# Reshaping a minibinder against a bacterial lipoprotein

The surface this binder covers on its target, a bacterial lipoprotein, is made of short stretches of strand and several loops, where greasy valines and prolines mix with charged side chains. The binder has 92 residues and three helices.

Target sequence: MKLPAAGLAVTLACASAPTRDPGNCATPADRAEVLQIQVGWNRTDVPGRPPVADASRPSRDVRQAESLAKDLLAQCRNGASMESLQDRYSEVPAGSVVVGRQAKVPFKTVALCLRENECALVRSSLAFHVVKRIG

Starting binder: RRRDEDDDEDFERFFKKLRKLLKKVIEYIYEGDDDDEEAKRLYREIQRAKKEVRERLRRRDISPEYRRELKYFLLALSILEDWLYEILYRDD

Folding the sequences together gives this model.
């Protein structure tokens, strides 16, 4: 009788490289192509608009949005497909975008400082943004 | 062709229109010049689109699938509206 190899899969735990701070780099790029996931919460404090519960907004609160975004950041850093994560979680249309110096997004500085394939988390007044540079 | 099939075609055309609007707003945000008139125009287009989505959500005879799509679009439009508002009125 052959015993199954009892799932002694030795997974080498790679030591995590120290996470650099992409929000403070010496030479930001002129442009970066990124994949972005936006994770918002039920904001009631949007200036210039009534602070009314709106069914069109996410039901999660800011702490739940942060928790989800940190989980997505970890998945990004572990090599998960950002396209698949975008399809499942993003509150804005999927696909890549090019961030140049004229971009009007809260994660611009981070995006222009990321290395290729590097992931980062940015909080804005609107949402949490999980960003991966792909070019 | 039954009435349900005509309704399906109308909703699919409407959803295609909404996807085009979302794409246009995203392109402005990432690639557009700083052009307040364009931002204001897109802001008004989003507000009009939200009104059209809400009008359709008031129907009691739409399928659960279409209701779910309408709610998705309302969320996406609201988020892009907030981004455009930030661009227009809350420059940091």
């Amino acid at each position: 009788m052959k015993l199954p190899a009892a799932g002694l899969a030795v997974t080498l735990a790679c030591a995590s490289a120290p996470t650099r701070d992409p929000g403070n780099c010496a030479t930001p790029a002129d442009r970066a192509e990124v994949l972005q996931i936006q994770v918002g919460w039920n904001r009631t404090d949007v200036p210039g608009r009534p602070p009314v519960a709106d069914a069109s907004r996410p039901s999660r609160d800011v702490r739940q949005a942060e928790s989800l975004a940190k989980d997505l950041l970890a998945q990004c850093r572990n090599g998960a497909s950002m396209e698949s994560l975008q399809d499942r979680y993003s509150e804005v249309p999927a696909g890549s975008v090019v961030v140049g110096r004229q971009a009007k997004v809260p994660f611009k500085t981070v995006a222009l400082c990321l290395r290729e394939n590097e992931c980062a988390l940015v909080r804005s007044s609107l949402a949490f943004h999980v960003v991966k540079r792909i070019g | 062709r039954r009435r349900d099939e005509d309704d399906d075609e109308d909703f699919e055309r409407f959803f295609k229109k909404l996807r085009k609007l979302l794409k246009k707003v995203i392109e402005y945000i990432y690639e557009g010049d700083d052009d307040d008139e364009e931002a204001k125009r897109l802001y008004r287009e989003i507000q009009r689109a939200k009104k059209e989505v809400r009008e359709r959500l008031r129907r009691r005879d739409i399928s659960p699938e279409y209701r779910r799509e309408l709610k998705y679009f309302l969320l996406a439009l609201s988020i892009l509206e907030d981004w455009l508002y930030e661009i227009l009125y809350r420059d940091d």

All structures and binding effects here are predictions, not measurements, and may be mistaken. Each trial makes replacements in the incumbent, the best binder so far, and is judged against it.

## Trial 1: Glu31 to Ile, Trp83 to Ala

What follows from changing the first and third helices together?

Result: Predicted binding is weaker. Trp83 lay against target Gln38, Val105 and Leu126, while Glu31 only grazed target Gln102. The variant cannot be placed reliably, so its contacts are unknown and neither replacement can be singled out.

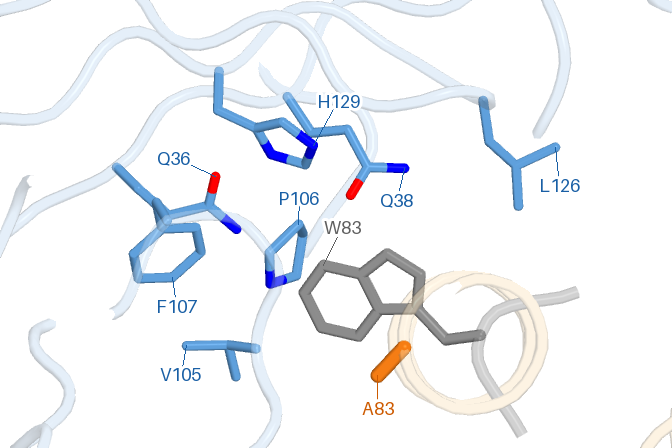
Trp83 to Ala near target Gln38, Val105 and Leu126, with the old side chain gray, the new one orange and target residues blue. Throughout, dashed lines are the polar contacts of just the one model drawn; the text follows the consensus of the predictions, so the two can differ.

## Trial 2: Tyr30 to Pro, Arg54 to Lys, Leu74 to Ile

How does one replacement in each helix fare?

Result: The predicted effect is strongly negative. Tyr30 covered target Val97, Val99, Val105 and Phe107, Arg54 paired with target Asp54, and Leu74 touched target Ser56. No dependable binding arrangement emerges. Proline, which disrupts helices and lacks an aromatic ring, is a plausible but unproven culprit.

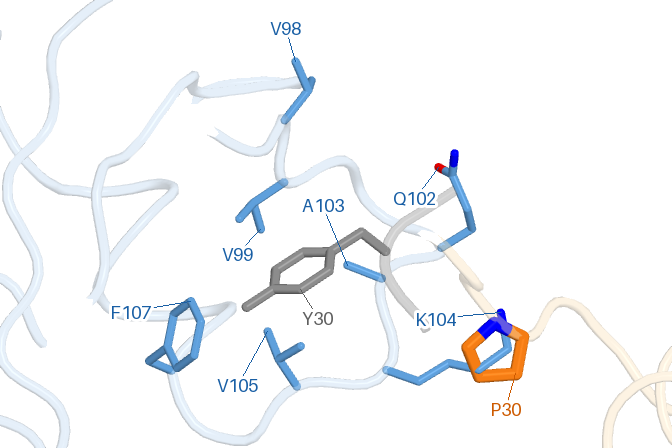
Tyr30 to Pro, laid onto the earlier design's pose, near target Val99, Val105 and Phe107.

## Trial 3: Trp83 to Gln, Arg90 to Tyr

What if the third helix loses a ring and the tail gains one?

Result: The pair is predicted to boost binding and becomes the incumbent. Gln83 only brushes target Gln38 and Val105, while Tyr90 lightly meets target Arg43 and its surroundings, which Arg90 did not. Binder Lys50 gains a salt bridge to target Asp54. Tryptophan's bulk seems dispensable, though the credit cannot be divided.

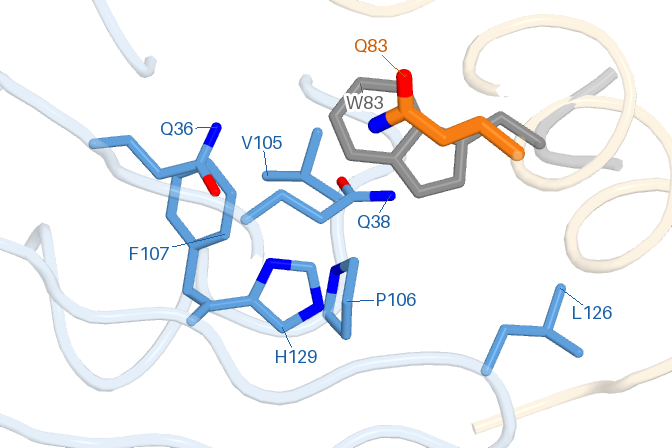
Trp83 to Gln near target Gln38, Val105 and Leu126.

## Trial 4: Asp33 to Lys, Ser78 to Asp

What do new charges do in the first loop and third helix?

Result: This variant comes out behind in the prediction. Asp33 sat loosely by target Gln102 and Lys104, and Ser78 hydrogen-bonded to target Ser56. Lys33 might repel Lys104, but the variant's placement is too uncertain to tell.

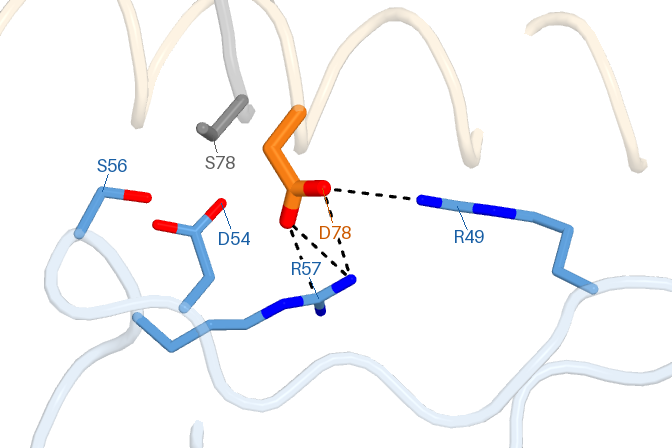
Ser78 to Asp near target Ser56 and Arg57.

## Trial 5: Ile79 to Ser

How does a small polar residue fare midway along the third helix?

Result: Predicted binding is much stronger, and Ser79 joins the incumbent. Isoleucine rested against target Glu91 and Val92, whereas serine hydrogen-bonds to the Glu91 backbone. Binder Ile26 now reaches target Pro93, and binder Gln83 reaches target Leu126. A small hydroxyl probably suits this polar backbone better than branched hydrocarbon does, and may let the helices settle closer.

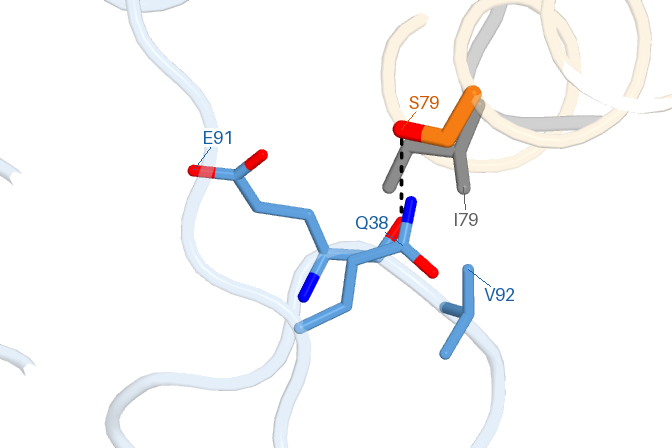
Ile79 to Ser near target Glu91 and Val92.

## Trial 6: Tyr30 to His

What does a different ring do in the first helix?

Result: Histidine is predicted to destabilize the complex greatly. It keeps target Val97 and Val105 but loses Val99 and Phe107, and binder Tyr28 loses its backbone hydrogen bond with target Lys104. The smaller, more polar ring apparently covers this hydrophobic patch poorly.

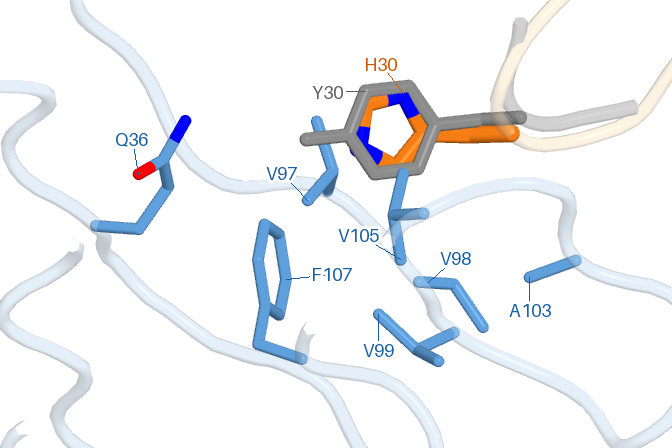
Tyr30 to His near target Val97, Val99, Val105 and Phe107.

## Trial 7: Leu22 to Ile, Tyr30 to Phe, Ser78 to Val

What comes of three nonpolar replacements across the first and third helices?

Result: They come out far behind in the prediction. Ile22 still touches target Pro93, and Phe30 keeps tyrosine's hydrophobic partners. Val78 trades the hydrogen bond with target Ser56 for contact with target Arg57. Losing either hydroxyl could matter, but these modest shifts do not explain so large a drop.

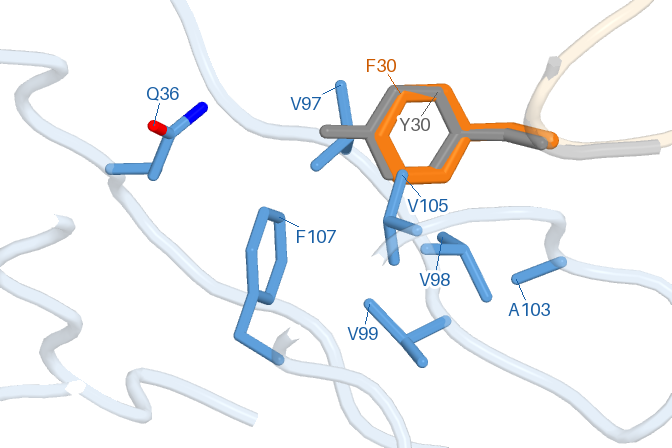
Tyr30 to Phe near target Val97, Val99, Val105 and Phe107.

## Trial 8: Glu86 to Arg

What happens when a charge reverses late in the third helix?

Result: The reversal is predicted to diminish binding. Glutamate hydrogen-bonded to target Ser125 and leaned on Leu126. Arginine keeps Leu126, adds Val105 and Pro106, and bonds to the Lys104 backbone instead of Ser125. Despite its wider reach, a positive charge may be unwelcome near target Arg43 and Lys104.

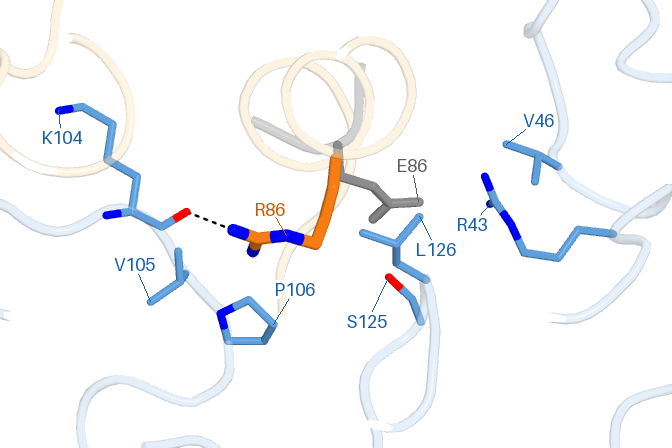
Glu86 to Arg near target Arg43, Lys104, Ser125 and Leu126.

## Trial 9: Ile29 to Leu, Tyr66 to Ile, Tyr85 to His

What about one change in the first helix and two in the third?

Result: The predicted effect is positive, and all three carry forward. Leu29 preserves the backbone hydrogen bond with target Lys104, and position 66 stays off the target. His85 gives up tyrosine's contacts with target Gly48, Arg49 and Pro50, while binder Asp82 gains target Leu126. The contacts offer no clear reason for the improvement.

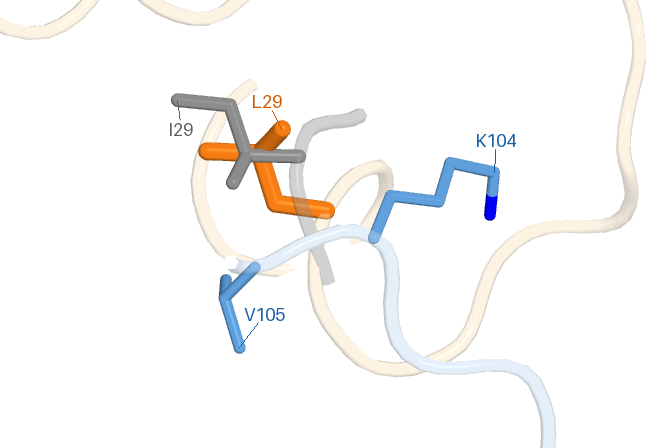
Ile29 to Leu near target Lys104 and Val105.

## Trial 10: Tyr72 to Phe

Does one hydroxyl on the third helix matter?

Result: Predicted binding weakens. Both rings merely skim target Val92 and Pro93, with phenylalanine also brushing Ser90, but binder Leu80 loses contact with Val92. The effect may be indirect, through the seating of the helix.

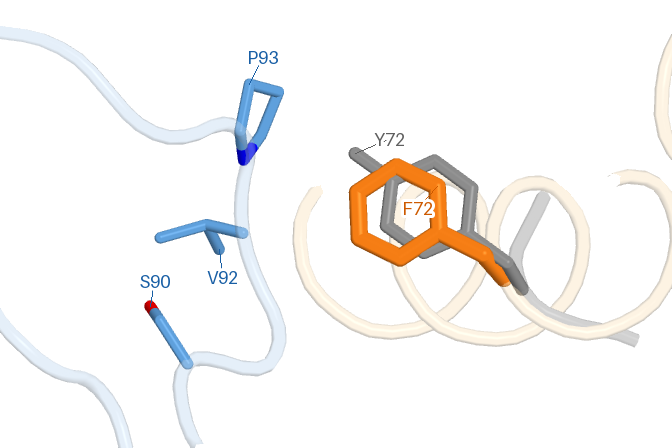
Tyr72 to Phe near target Ser90, Val92 and Pro93.

## Trial 11: Tyr30 to Phe, Tyr72 to Phe, Ser78 to Gly

What if the first and third helices shed three hydroxyls?

Result: The set is predicted to diminish binding sharply. Both rings keep their partners, but Gly78 hardly reaches target Ser56, and the third helix loses contacts with target Ala55, Glu91 and Leu126. Flexible glycine may loosen that helix, although Phe72 was already unfavorable alone and Phe30 may contribute.

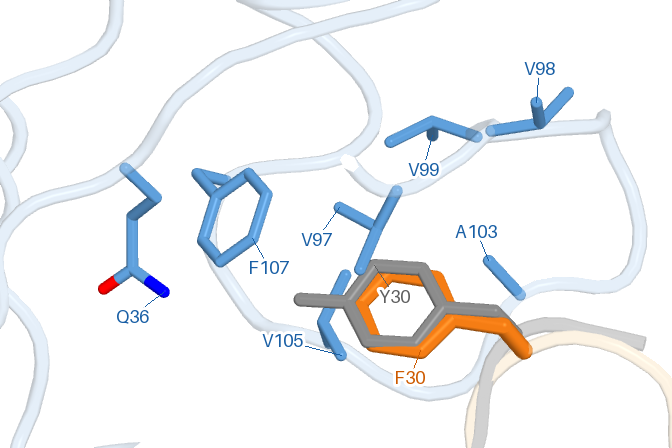
Tyr30 to Phe beside target Val97, Val99, Val105 and Phe107.

## Trial 12: Lys50 to Met, Asp61 to Gly

What does removing charges from the second helix and following loop do?

Result: Predicted binding is essentially unchanged, and the incumbent stays. Neither original residue holds the target consistently in this incumbent. Met50 just brushes target Ser56 and Gly61 stays clear, which fits peripheral roles.

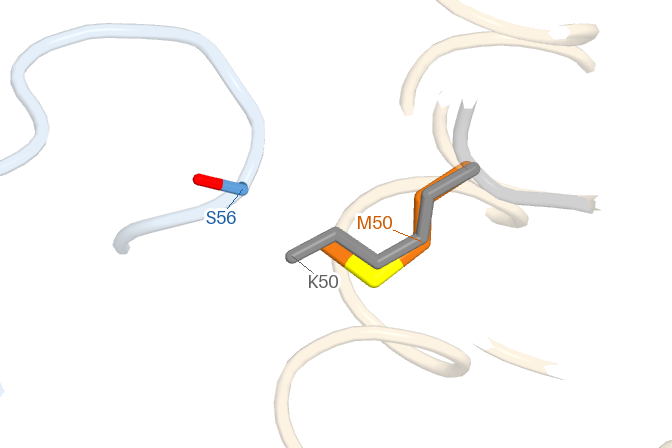
Lys50 to Met near target Ser56.

## Trial 13: Tyr28 to Thr

How does a short, branched residue fare late in the first helix?

Result: The predicted effect is large and negative. Tyr28 lay against target Lys104 and hydrogen-bonded to it through its backbone, whereas threonine loses touch. Binder Gly32 and Asp34 also lose their bonds to that lysine. The ring probably positions Lys104 for the whole loop.

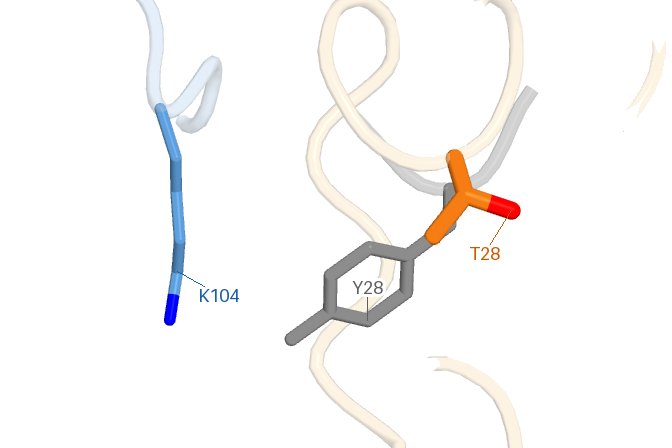
Tyr28 to Thr near target Lys104.

## Trial 14: Tyr30 to Asn

What does a small amide do at this first-helix position?

Result: Asparagine is predicted to destabilize the complex. It keeps target Val97 and adds a backbone hydrogen bond with Gly100, but abandons Val99, Val105 and Phe107. Binder Tyr28 again loses its bond with target Lys104. The new polar contacts seem insufficient to replace hydrophobic cover.

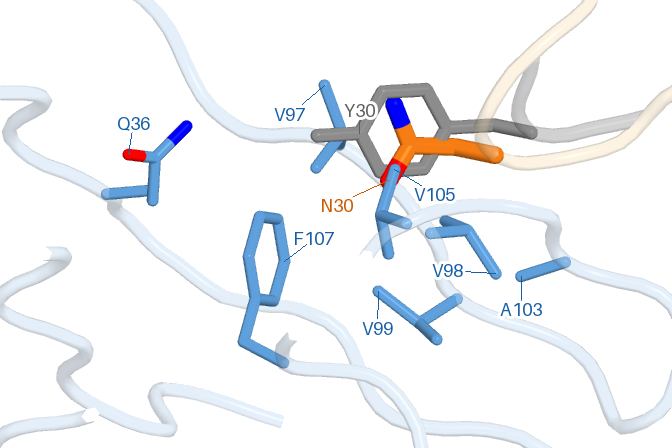
Tyr30 to Asn near target Val97, Val99, Val105 and Phe107.

## Trial 15: Leu22 to Phe, Glu31 to Gln

What do an added ring and a neutralized charge do in the first helix?

Result: Together they come out behind in the prediction. Phe22 keeps target Pro93, and Gln31 swaps a faint touch on target Gln102 for a hydrogen bond to the Val98 backbone. Binder Lys71 and Leu80 lose target Ala55 and Val92, respectively, so either replacement may shift the fit.

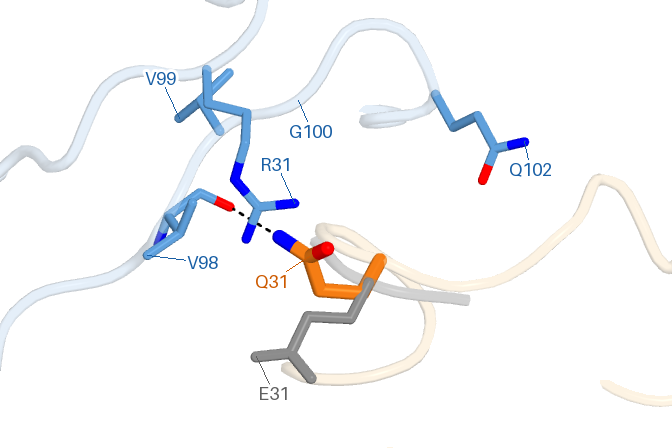
Glu31 to Gln near target Val98 and Gln102.

## Trial 16: Tyr30 to Phe, Asp33 to Glu, Asp34 to Phe

How does reworking the first helix's end and its loop turn out?

Result: Predicted binding is far weaker. Phe30 retains its hydrophobic partners, but Glu33 loses the backbone hydrogen bond with target Lys104, and Phe34 replaces a salt bridge to that lysine with simple contact. A looser hold on Lys104 is a likely factor, though Phe30 cannot be cleared.

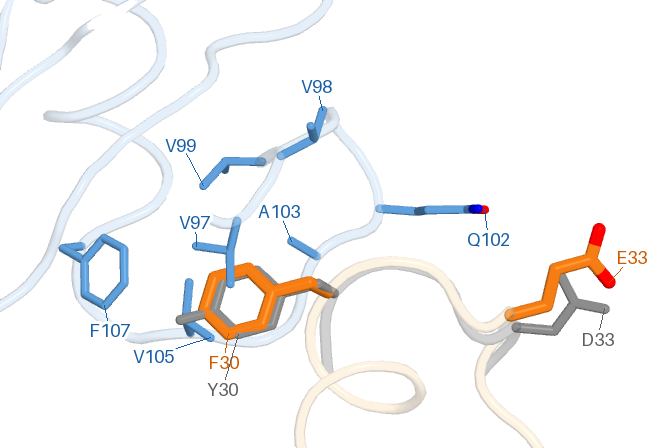
Tyr30 to Phe and Asp33 to Glu near target Val99, Gln102 and Val105.

## Trial 17: Tyr30 to Glu

What about an acid at the same first-helix site?

Result: The predicted effect is negative. Glutamate touches target Val97 and Val98 and bonds to the latter's backbone, leaving Val99, Val105 and Phe107. Binder Tyr28 and Gly32 lose their bonds with target Lys104. A charged group likely suits this greasy patch poorly, though the contacts do not explain why histidine fared worse still.

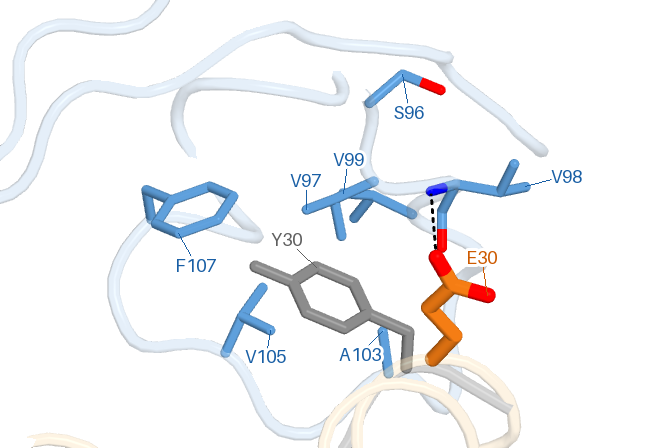
Tyr30 to Glu near target Val97, Val98, Val105 and Phe107.

## Trial 18: Tyr28 to Met, Asp82 to Asn, Glu86 to Ser

What if the first helix loses a ring and the third loses two acids?

Result: The combination is predicted to destabilize the complex severely. Met28 lets go of target Lys104, Asn82 forfeits salt bridges with target Arg43, Arg49 and Arg57, and Ser86 loses target Ser125 and Leu126. Each loss could contribute.

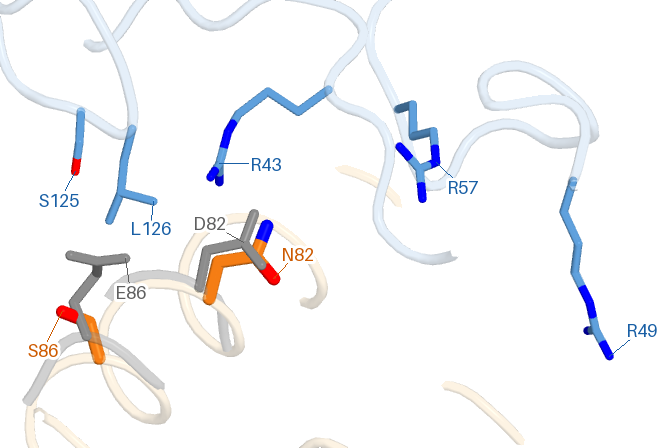
Asp82 to Asn and Glu86 to Ser near target Arg43, Arg49, Arg57, Ser125 and Leu126.

## What this target wants

The best design is the incumbent from trial 9, carrying Leu29, Ile66, Ser79, Gln83, His85 and Tyr90. Its modelled interface is confident, and its predicted binding is much stronger than the starting binder's.

Final binder: RRRDEDDDEDFERFFKKLRKLLKKVIEYLYEGDDDDEEAKRLYREIQRAKKEVRERLRRRDISPEIRRELKYFLLALSSLEDQLHEILYYDD

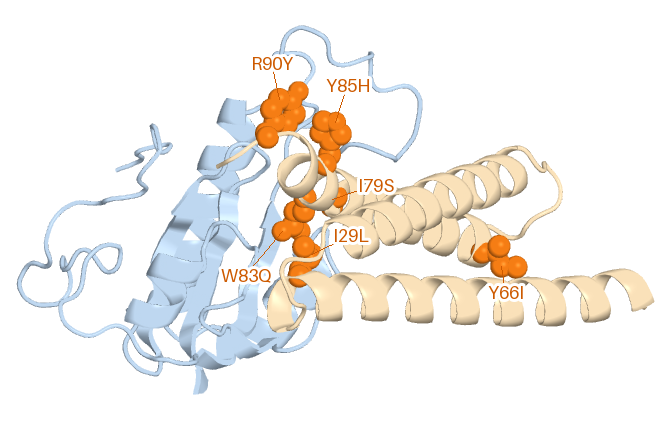
The final complex, with the target pale blue, the binder pale orange and side chains that differ from the start as orange spheres.

The predictions favor tyrosine at binder position 30, covering target Val97, Val99, Val105 and Phe107. Smaller polar or charged residues fall short. Phenylalanine keeps the contacts but appears only in losing combinations, so its own effect is unresolved. Target Lys104 is best held by Tyr28's ring, backbone hydrogen bonds from binder positions 28, 29, 32 and 33, and an acidic Asp34.

Along the third helix, the predictions favor a small hydroxyl at position 79, the clearest single gain, and tyrosine at 72. With less direct evidence, they favor Ser78 beside target Ser56, Asp82 facing the target's arginines and Glu86 beside target Ser125. They argue against shrinking Tyr28, restoring isoleucine at 79 or putting a positive charge at 86, even when it brings extra contacts.